Sequence changes in a minibinder against a Clostridium DUF1292 domain-containing protein

The starting design was a 93-residue minibinder that laid two helices against the strands and loops of its target, a DUF1292 domain-containing protein from Clostridium. All structures and binding effects described here were inferred by computation, not observed in experiments.

Target sequence: MDFSSLVIMEKDKENGVIKGELGSYSVLEGTNFVKKLYCVDGDVSLFFDTDKDVLEWEFSAIYDLFNVEALTSLGYIVEEFDEEYNPTWVVKFKFDEEHEEMRAVLNEVCSIIDKQMKKVFEDIKGKEEDYK

Starting binder sequence: SLKEELERLQKEIRILQNEQEKHLFLLYQPKAEGEIDGALEAEIQRVKNLIADLSAVHEEFMAEAAKYINDPKKLKAVIEETSIKVAILRAKA

Predicted starting complex, target first:
Amino acid sequence: MDFSSLVIMEKDKENGVIKGELGSYSVLEGTNFVKKLYCVDGDVSLFFDTDKDVLEWEFSAIYDLFNVEALTSLGYIVEEFDEEYNPTWVVKFKFDEEHEEMRAVLNEVCSIIDKQMKKVFEDIKGKEEDYK
Amino acid sequence: SLKEELERLQKEIRILQNEQEKHLFLLYQPKAEGEIDGALEAEIQRVKNLIADLSAVHEEFMAEAAKYINDPKKLKAVIEETSIKVAILRAKA
Repeated sequence: MDFSSLVIMEKDKENGVIKGELGSYSVLEGTNFVKKLYCVDGDVSLFFDTDKDVLEWEFSAIYDLFNVEALTSLGYIVEEFDEEYNPTWVVKFKFDEEHEEMRAVLNEVCSIIDKQMKKVFEDIKGKEEDYK
Repeated sequence: SLKEELERLQKEIRILQNEQEKHLFLLYQPKAEGEIDGALEAEIQRVKNLIADLSAVHEEFMAEAAKYINDPKKLKAVIEETSIKVAILRAKA
């Protein structure tokens, strides 16, 4: 079974120390793409990548074609994180003290990531010449 | 140049911090499913401590580099001293 919980870690605003966990939430799909997840002063950052190594041309193509609007159209902030070997993004949203509300947000975000990641690998097919 | 060396060391620290944060995130996944033993708890604490140490080195480096940005001899010493601290922390990672 590949469904699991995601832990939101608490990260200190001033010094960046990980203080511990804020909560653990059941998430049905897309958790394999999530590589870290923390909250600073009520602001949650969810880091996700391709969950596999990509070729040099794929790196550029995936950053160009990944459908970030699937998240931003719902009000999420999405930024590229350029310090990784594979395409990586950060999704930002507010922490919700209500467990079920926070769980719903995590499930919505992860479901979109799962769908859009599968889609981008299809979309880049045949585009190698444009990115080599 | 000393500016390029400074930037390379800053990037090295950020990369190591990011790798340890990703490691800690993975360690929490078994804990989230309600099962923890002493070995897992000890490793979680070790990685938390390493992240704290990296943060302290980073803060000191930025403050000292800013202080001596116009003093090439002192800036080079800061870079060299910080590089040693980072190498020690990398070995613990």

On helix 1, binder L24, F25 and Y28 covered a largely nonpolar patch around target M9. Beside them, binder R14, N18, E21 and K22 formed a polar network with target K11, K36, E83 and E84. Helix 2 ran along target N15 to K19. Each mutant was made from, and compared with, the best design so far, called the parent.

1. The first mutant changed K to D at position 22 and K to Y at position 48. Binder K22 had rested against target K35 and K36 and paired with E84, while binder K48 had hydrogen-bonded to the target K19 backbone. Predicted binding was much weaker. In a shifted pose, D22 paired with target K36 but lay near E84, Y48 met target V17 and I18, and binder L24 lost its packing. Repulsion between the acids may have contributed, although neither change was tested alone.

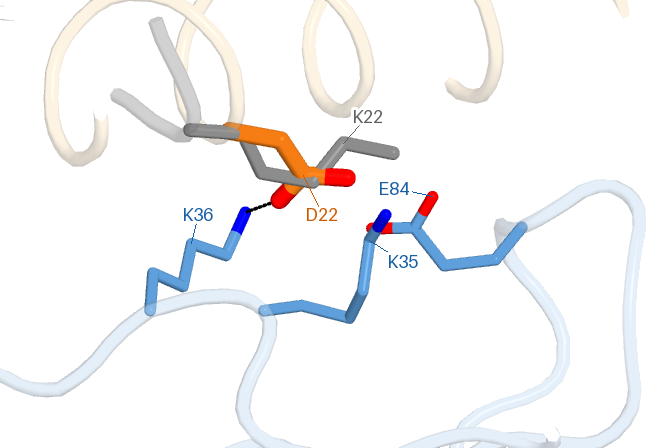
K to D at position 22, with the old side chain gray, the new one orange, and target K35, K36 and E84 blue. These views use one predicted model apiece and draw its polar contacts as dashes; a bond that most other predictions lack is treated as absent in the text.

2. E to W at position 21 was combined with E to H at position 33. Binder E21 had formed salt bridges with target K11 and K36; binder E33 had no stable partner. The pair greatly weakened predicted binding, and the mutant could not be placed reliably. Putting a bulky, uncharged ring where an acid had joined the lysines was a plausible cause, inseparable here from the histidine's effect.

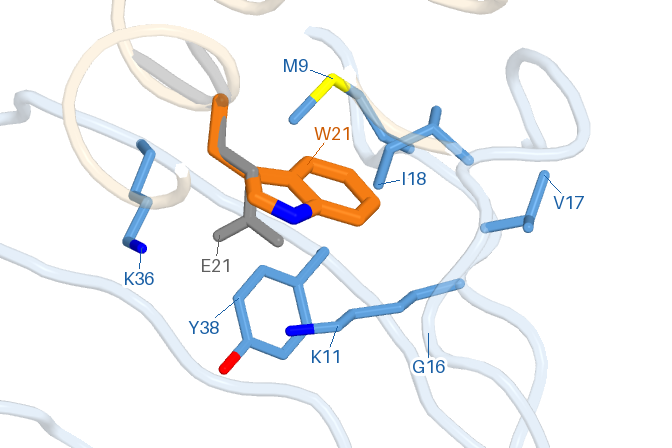
E to W at position 21, with target residues including K11, I18 and K36.

3. In helix 1, R to M at position 14 accompanied K to L at position 31. Binder R14 had paired with target E83, whereas K31 had made no lasting contact. Predicted binding was essentially unchanged, and the parent was kept. Neither new side chain engaged the target, though binder E33 gained hydrogen bonding to target S4. The salt bridge appeared dispensable.

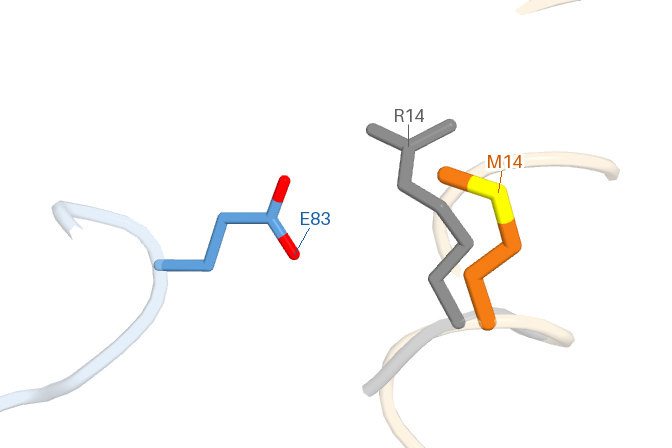
R to M at position 14, with target E83.

4. This mutant carried N to D at position 18 and S to L at position 55. Binder N18 had hydrogen-bonded to target K36 and E84 and touched F81; binder S55 had bonded to the target N15 backbone. Binding was predicted to be weaker. D18 paired with target K36 but sat near E84, while L55 met target G16 and V17, and binder A52 lost its contact. An amide can both donate and accept hydrogen bonds, so it probably suited these oppositely charged neighbours better, though the leucine may also have cost something.

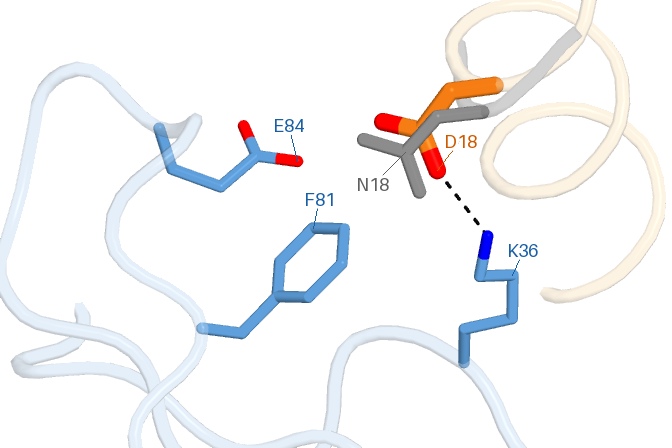
N to D at position 18, with target K36, F81 and E84.

5. R to N at position 14 was paired with E to A at position 59, replacing the binder's partners for target E83 and N15, respectively. Predicted binding stayed about level, and neither change was retained. N14 only grazed target E83, and A59 had no steady partner, suggesting that both original contacts contributed little.

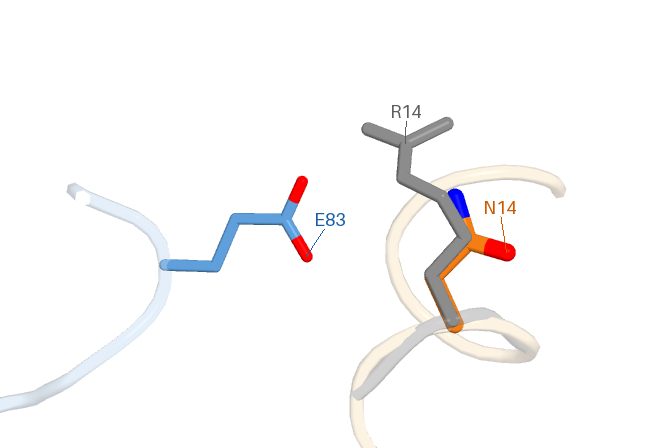
R to N at position 14, with target E83.

6. The next changes were L to G at position 24 and E to W at position 33. Binder L24 had lain against target M9 and I18, while E33 had been unengaged. Predicted binding became far weaker. G24 scarcely reached target M9, and W33 settled against target F3. Glycine probably left a nonpolar gap and loosened the helix, although the tryptophan's share was unresolved.

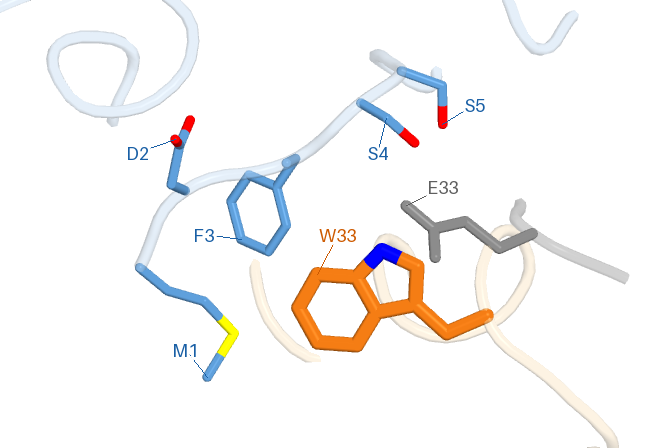
E to W at position 33, with target M1 through S5.

7. Y to L at position 28 replaced a helix 1 ring that had covered target V7, M9 and G20. The result was much weaker predicted binding. Of those partners, L28 kept only M9, and a new contact between binder P30 and target S5 did not compensate. Leucine apparently lacked the reach of tyrosine across these strands.

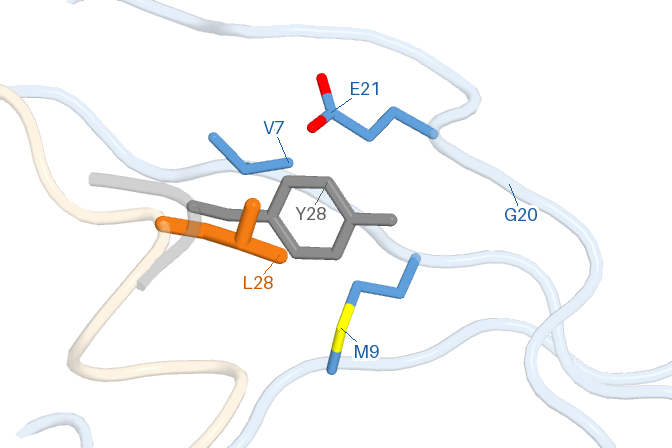
Y to L at position 28, with target V7, M9, G20 and E21.

8. E to K at position 60 reversed the charge of a helix 2 residue with no regular target contact. Predicted binding was about the same, so the parent stood. K60 also found no partner, which probably explained the tolerance.

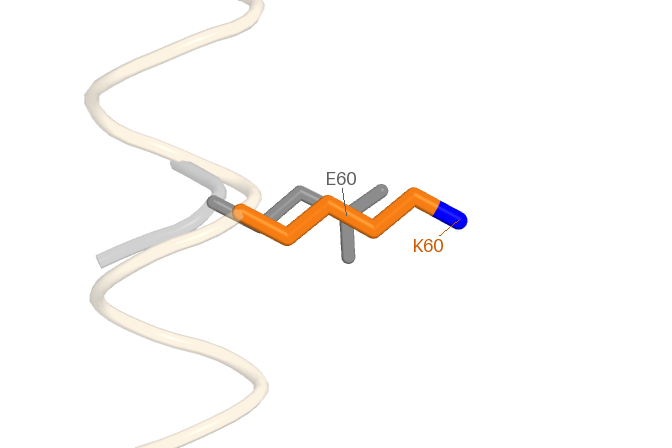
E to K at position 60, with no target residue near enough to draw.

9. A to L at position 52 enlarged a helix 2 side chain that had sat against target V17. Predicted binding weakened sharply. L52 still touched V17, but binder Y28 lost contact with target G20. The extra bulk may have propped the binder away from a surface that alanine already fitted.

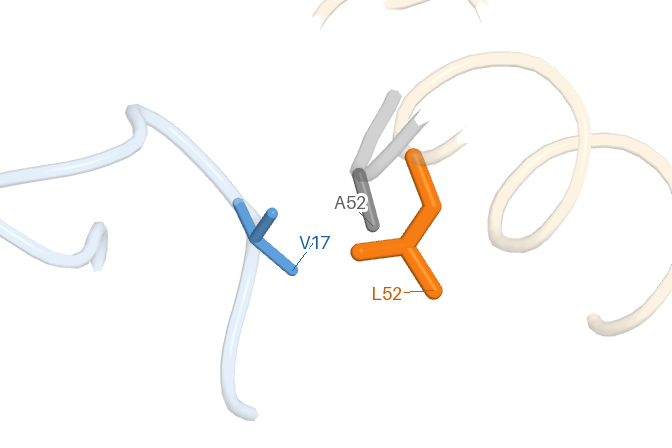
A to L at position 52, with target V17.

10. H to L at position 23 and E to Q at position 33 altered helix 1 residues that had lacked stable target contacts. Predicted binding was stronger, and this mutant became the parent. Q33 hydrogen-bonded to target S4, while L23 remained unengaged. A neutral amide may have suited the region near acidic target D2, or leucine may have steadied the helix; neither could be credited alone.

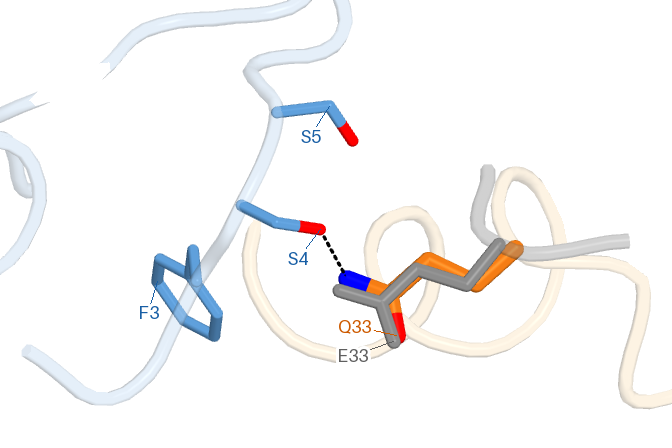
E to Q at position 33, with target F3, S4 and S5.

11. E to M at position 12 removed a helix 1 acid that had no persistent target partner. There was no appreciable difference in predicted binding, and the change was dropped. M12 likewise made no steady contact, consistent with a position outside the interface.

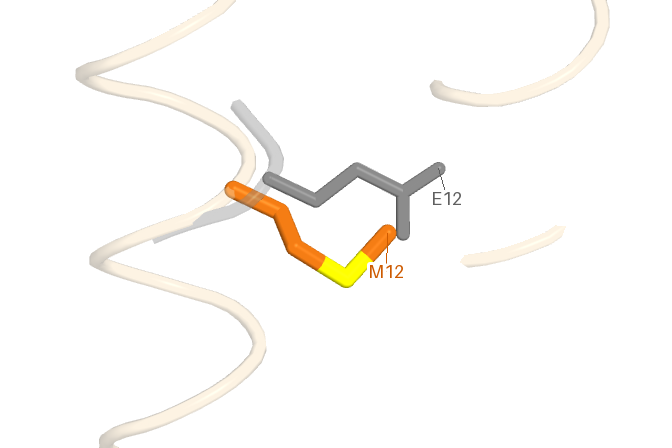
E to M at position 12, with no target residue close enough to show.

12. G to A at position 34 added a methyl group to a binder loop residue that had not engaged the target. Much weaker binding was predicted. A34 found no partner either, but binder K22, L24 and L26 lost contact with target K35, M9 and F3, respectively, while binder E21 gained target I18. Local contacts offered no explanation; the loop may have needed a backbone conformation that favored glycine.

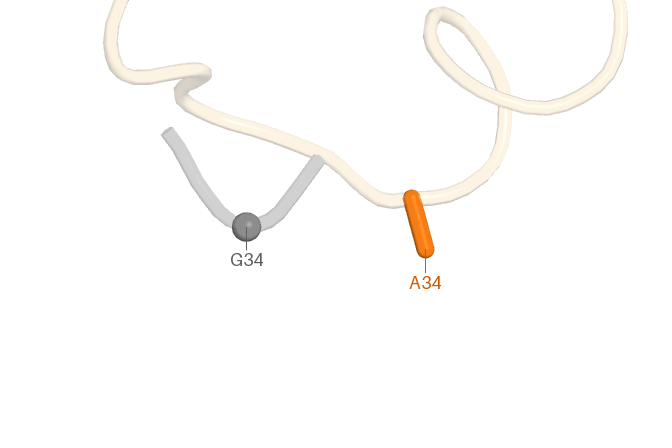
G to A at position 34, with no target residue within drawing range.

13. N to E at position 18 came with Q to R at position 29. Binder N18 had engaged target K36, F81 and E84; binder Q29 had touched target F3 and V7 and hydrogen-bonded to the V7 backbone. Predicted binding was far weaker, and no dependable pose emerged. Longer, charged side chains may have disrupted the amides' hydrogen bonds. As in mutant 4, the acid at position 18 was suspect but not isolated.

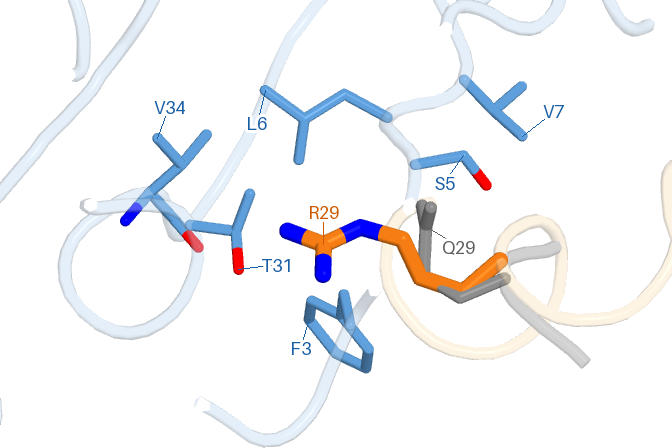
Q to R at position 29, with target residues including F3, S5, L6 and V7.

14. Y to F at position 28 removed the hydroxyl from a side chain that, in this parent, touched target V7, M9, G20 and E21. This made predicted binding much weaker. F28 kept those contacts except target E21, which also lost its salt bridge to binder K31. Binder L24 and L26 slipped off target M9 and F3, respectively. Together with mutant 7, this suggested that the polar tip of tyrosine helped seat the helix.

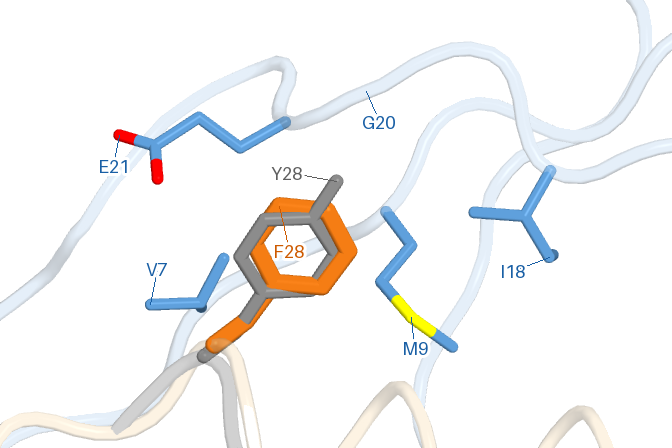
Y to F at position 28, with target V7, M9, I18, G20 and E21.

15. F to N at position 25 was combined with Q to S at position 33. Binder F25 had nestled among target M9, V34, K35, K36 and L37, and binder Q33 had bonded to target S4. Predicted binding was greatly weakened, and the binder's placement became uncertain. A small amide probably could not replace the ring's nonpolar packing, though the serine may have contributed.

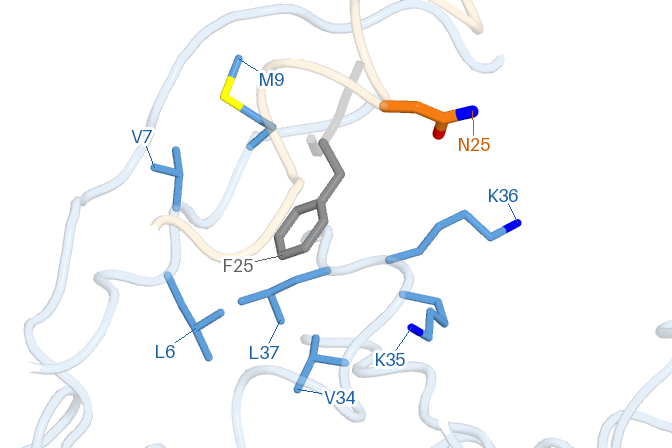
F to N at position 25, with target L6, V7, M9 and V34 through L37.

16. I to L at position 51 moved the branch point of a helix 2 side chain that had rested on target I18. The mutant had far weaker predicted binding. L51 only brushed I18, and the salt bridge from binder K31 to target E21 disappeared. Since the two side chains were alike in size and hydrophobicity, shape seemed decisive.

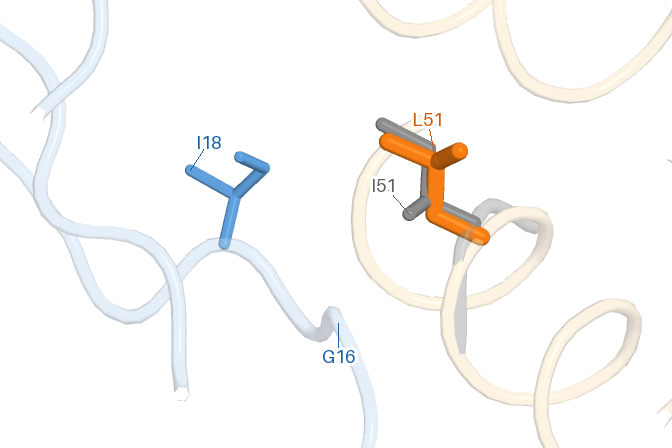
I to L at position 51, with target G16 and I18.

17. A to S at position 39 added a hydroxyl at a helix 2 site without a steady target partner. Predicted binding hardly moved, and the parent was retained. S39 stayed unengaged, while binder L26 and Q29 lost their packing against target F3, suggesting that those contacts were not essential.

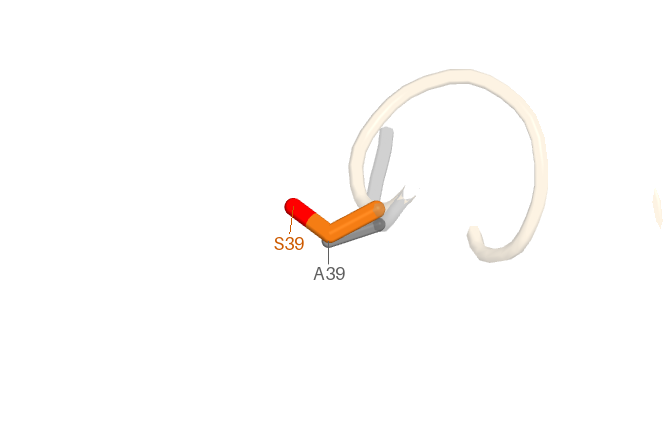
A to S at position 39, with no target residue near enough to draw.

18. F to S at position 25 removed only the ring that had lain among target M9 and V34 through L37. Predicted binding was much weaker, with no trustworthy arrangement of the complex. This isolated position 25 and supported the inference from mutant 15 that a small polar residue could not fill the site.

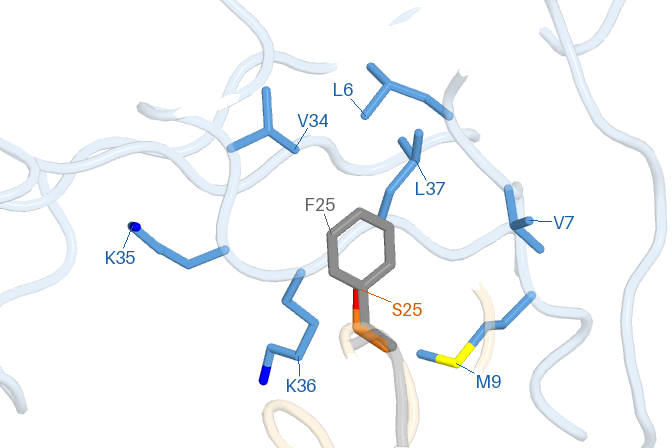
F to S at position 25, with target L6, V7, M9 and V34 through L37.

19. P to M at position 30 replaced a residue late in helix 1 that had no stable target contact. Stronger binding was predicted, and the change was kept. M30 itself only skimmed target F3. However, binder Q29 gained a hydrogen bond to the target S5 backbone and traded packing against V7 for L6, while binder Q33 reached target F3. Removing proline, which cannot donate a backbone hydrogen bond, probably let the helix end position these neighbours better.

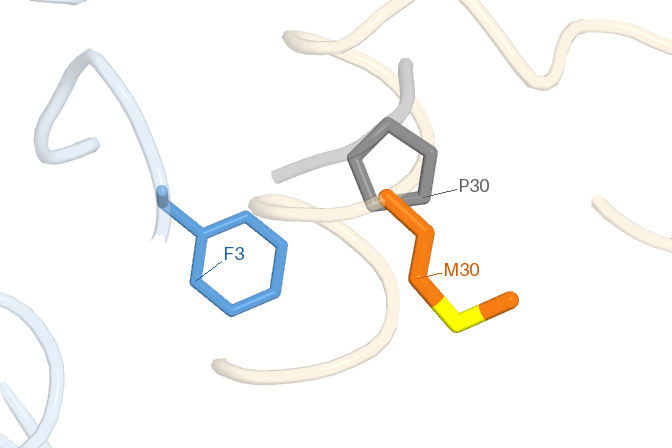
P to M at position 30, with target F3.

The best design was mutant 19, which carried H to L at position 23, P to M at position 30 and E to Q at position 33. Its interface was modelled with confidence, and its predicted binding was much stronger than that of the starting design.

Final binder sequence: SLKEELERLQKEIRILQNEQEKLLFLLYQMKAQGEIDGALEAEIQRVKNLIADLSAVHEEFMAEAAKYINDPKKLKAVIEETSIKVAILRAKA

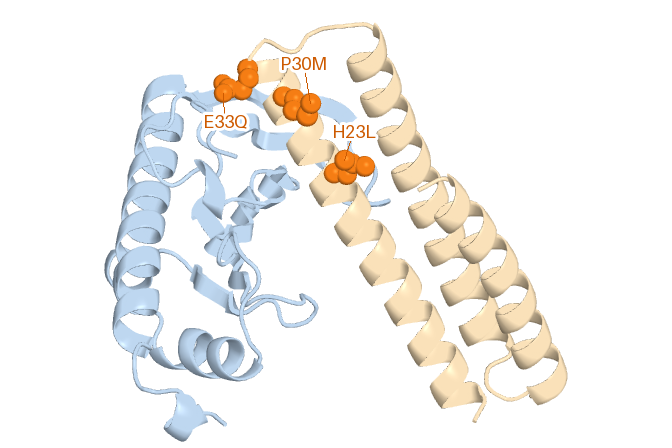
The final complex, with the target pale blue, the binder pale orange and side chains differing from the start as orange spheres.

Overall, the predictions favored a closely fitted core around target M9, with a large nonpolar ring at binder position 25, a tyrosine complete with its hydroxyl at 28, and probably leucine at 24. Against target V17 and I18, they favored isoleucine at binder position 51 and a small residue at 52. Paired changes suggested, less firmly, keeping an amide at binder position 18, an acid at 21 and a base at 22 to complement target K11, K36 and E84. Near target F3 to V7, the favored design offered hydrogen-bonding glutamines at binder positions 29 and 33, methionine instead of proline at 30, and glycine at 34. Binder positions 12, 14, 31, 39, 59 and 60 tolerated the changes tried. The predictions argued against shrinking the aromatic residues, reshaping or crowding the helix 2 contacts, and probably against placing more acids beside target E84.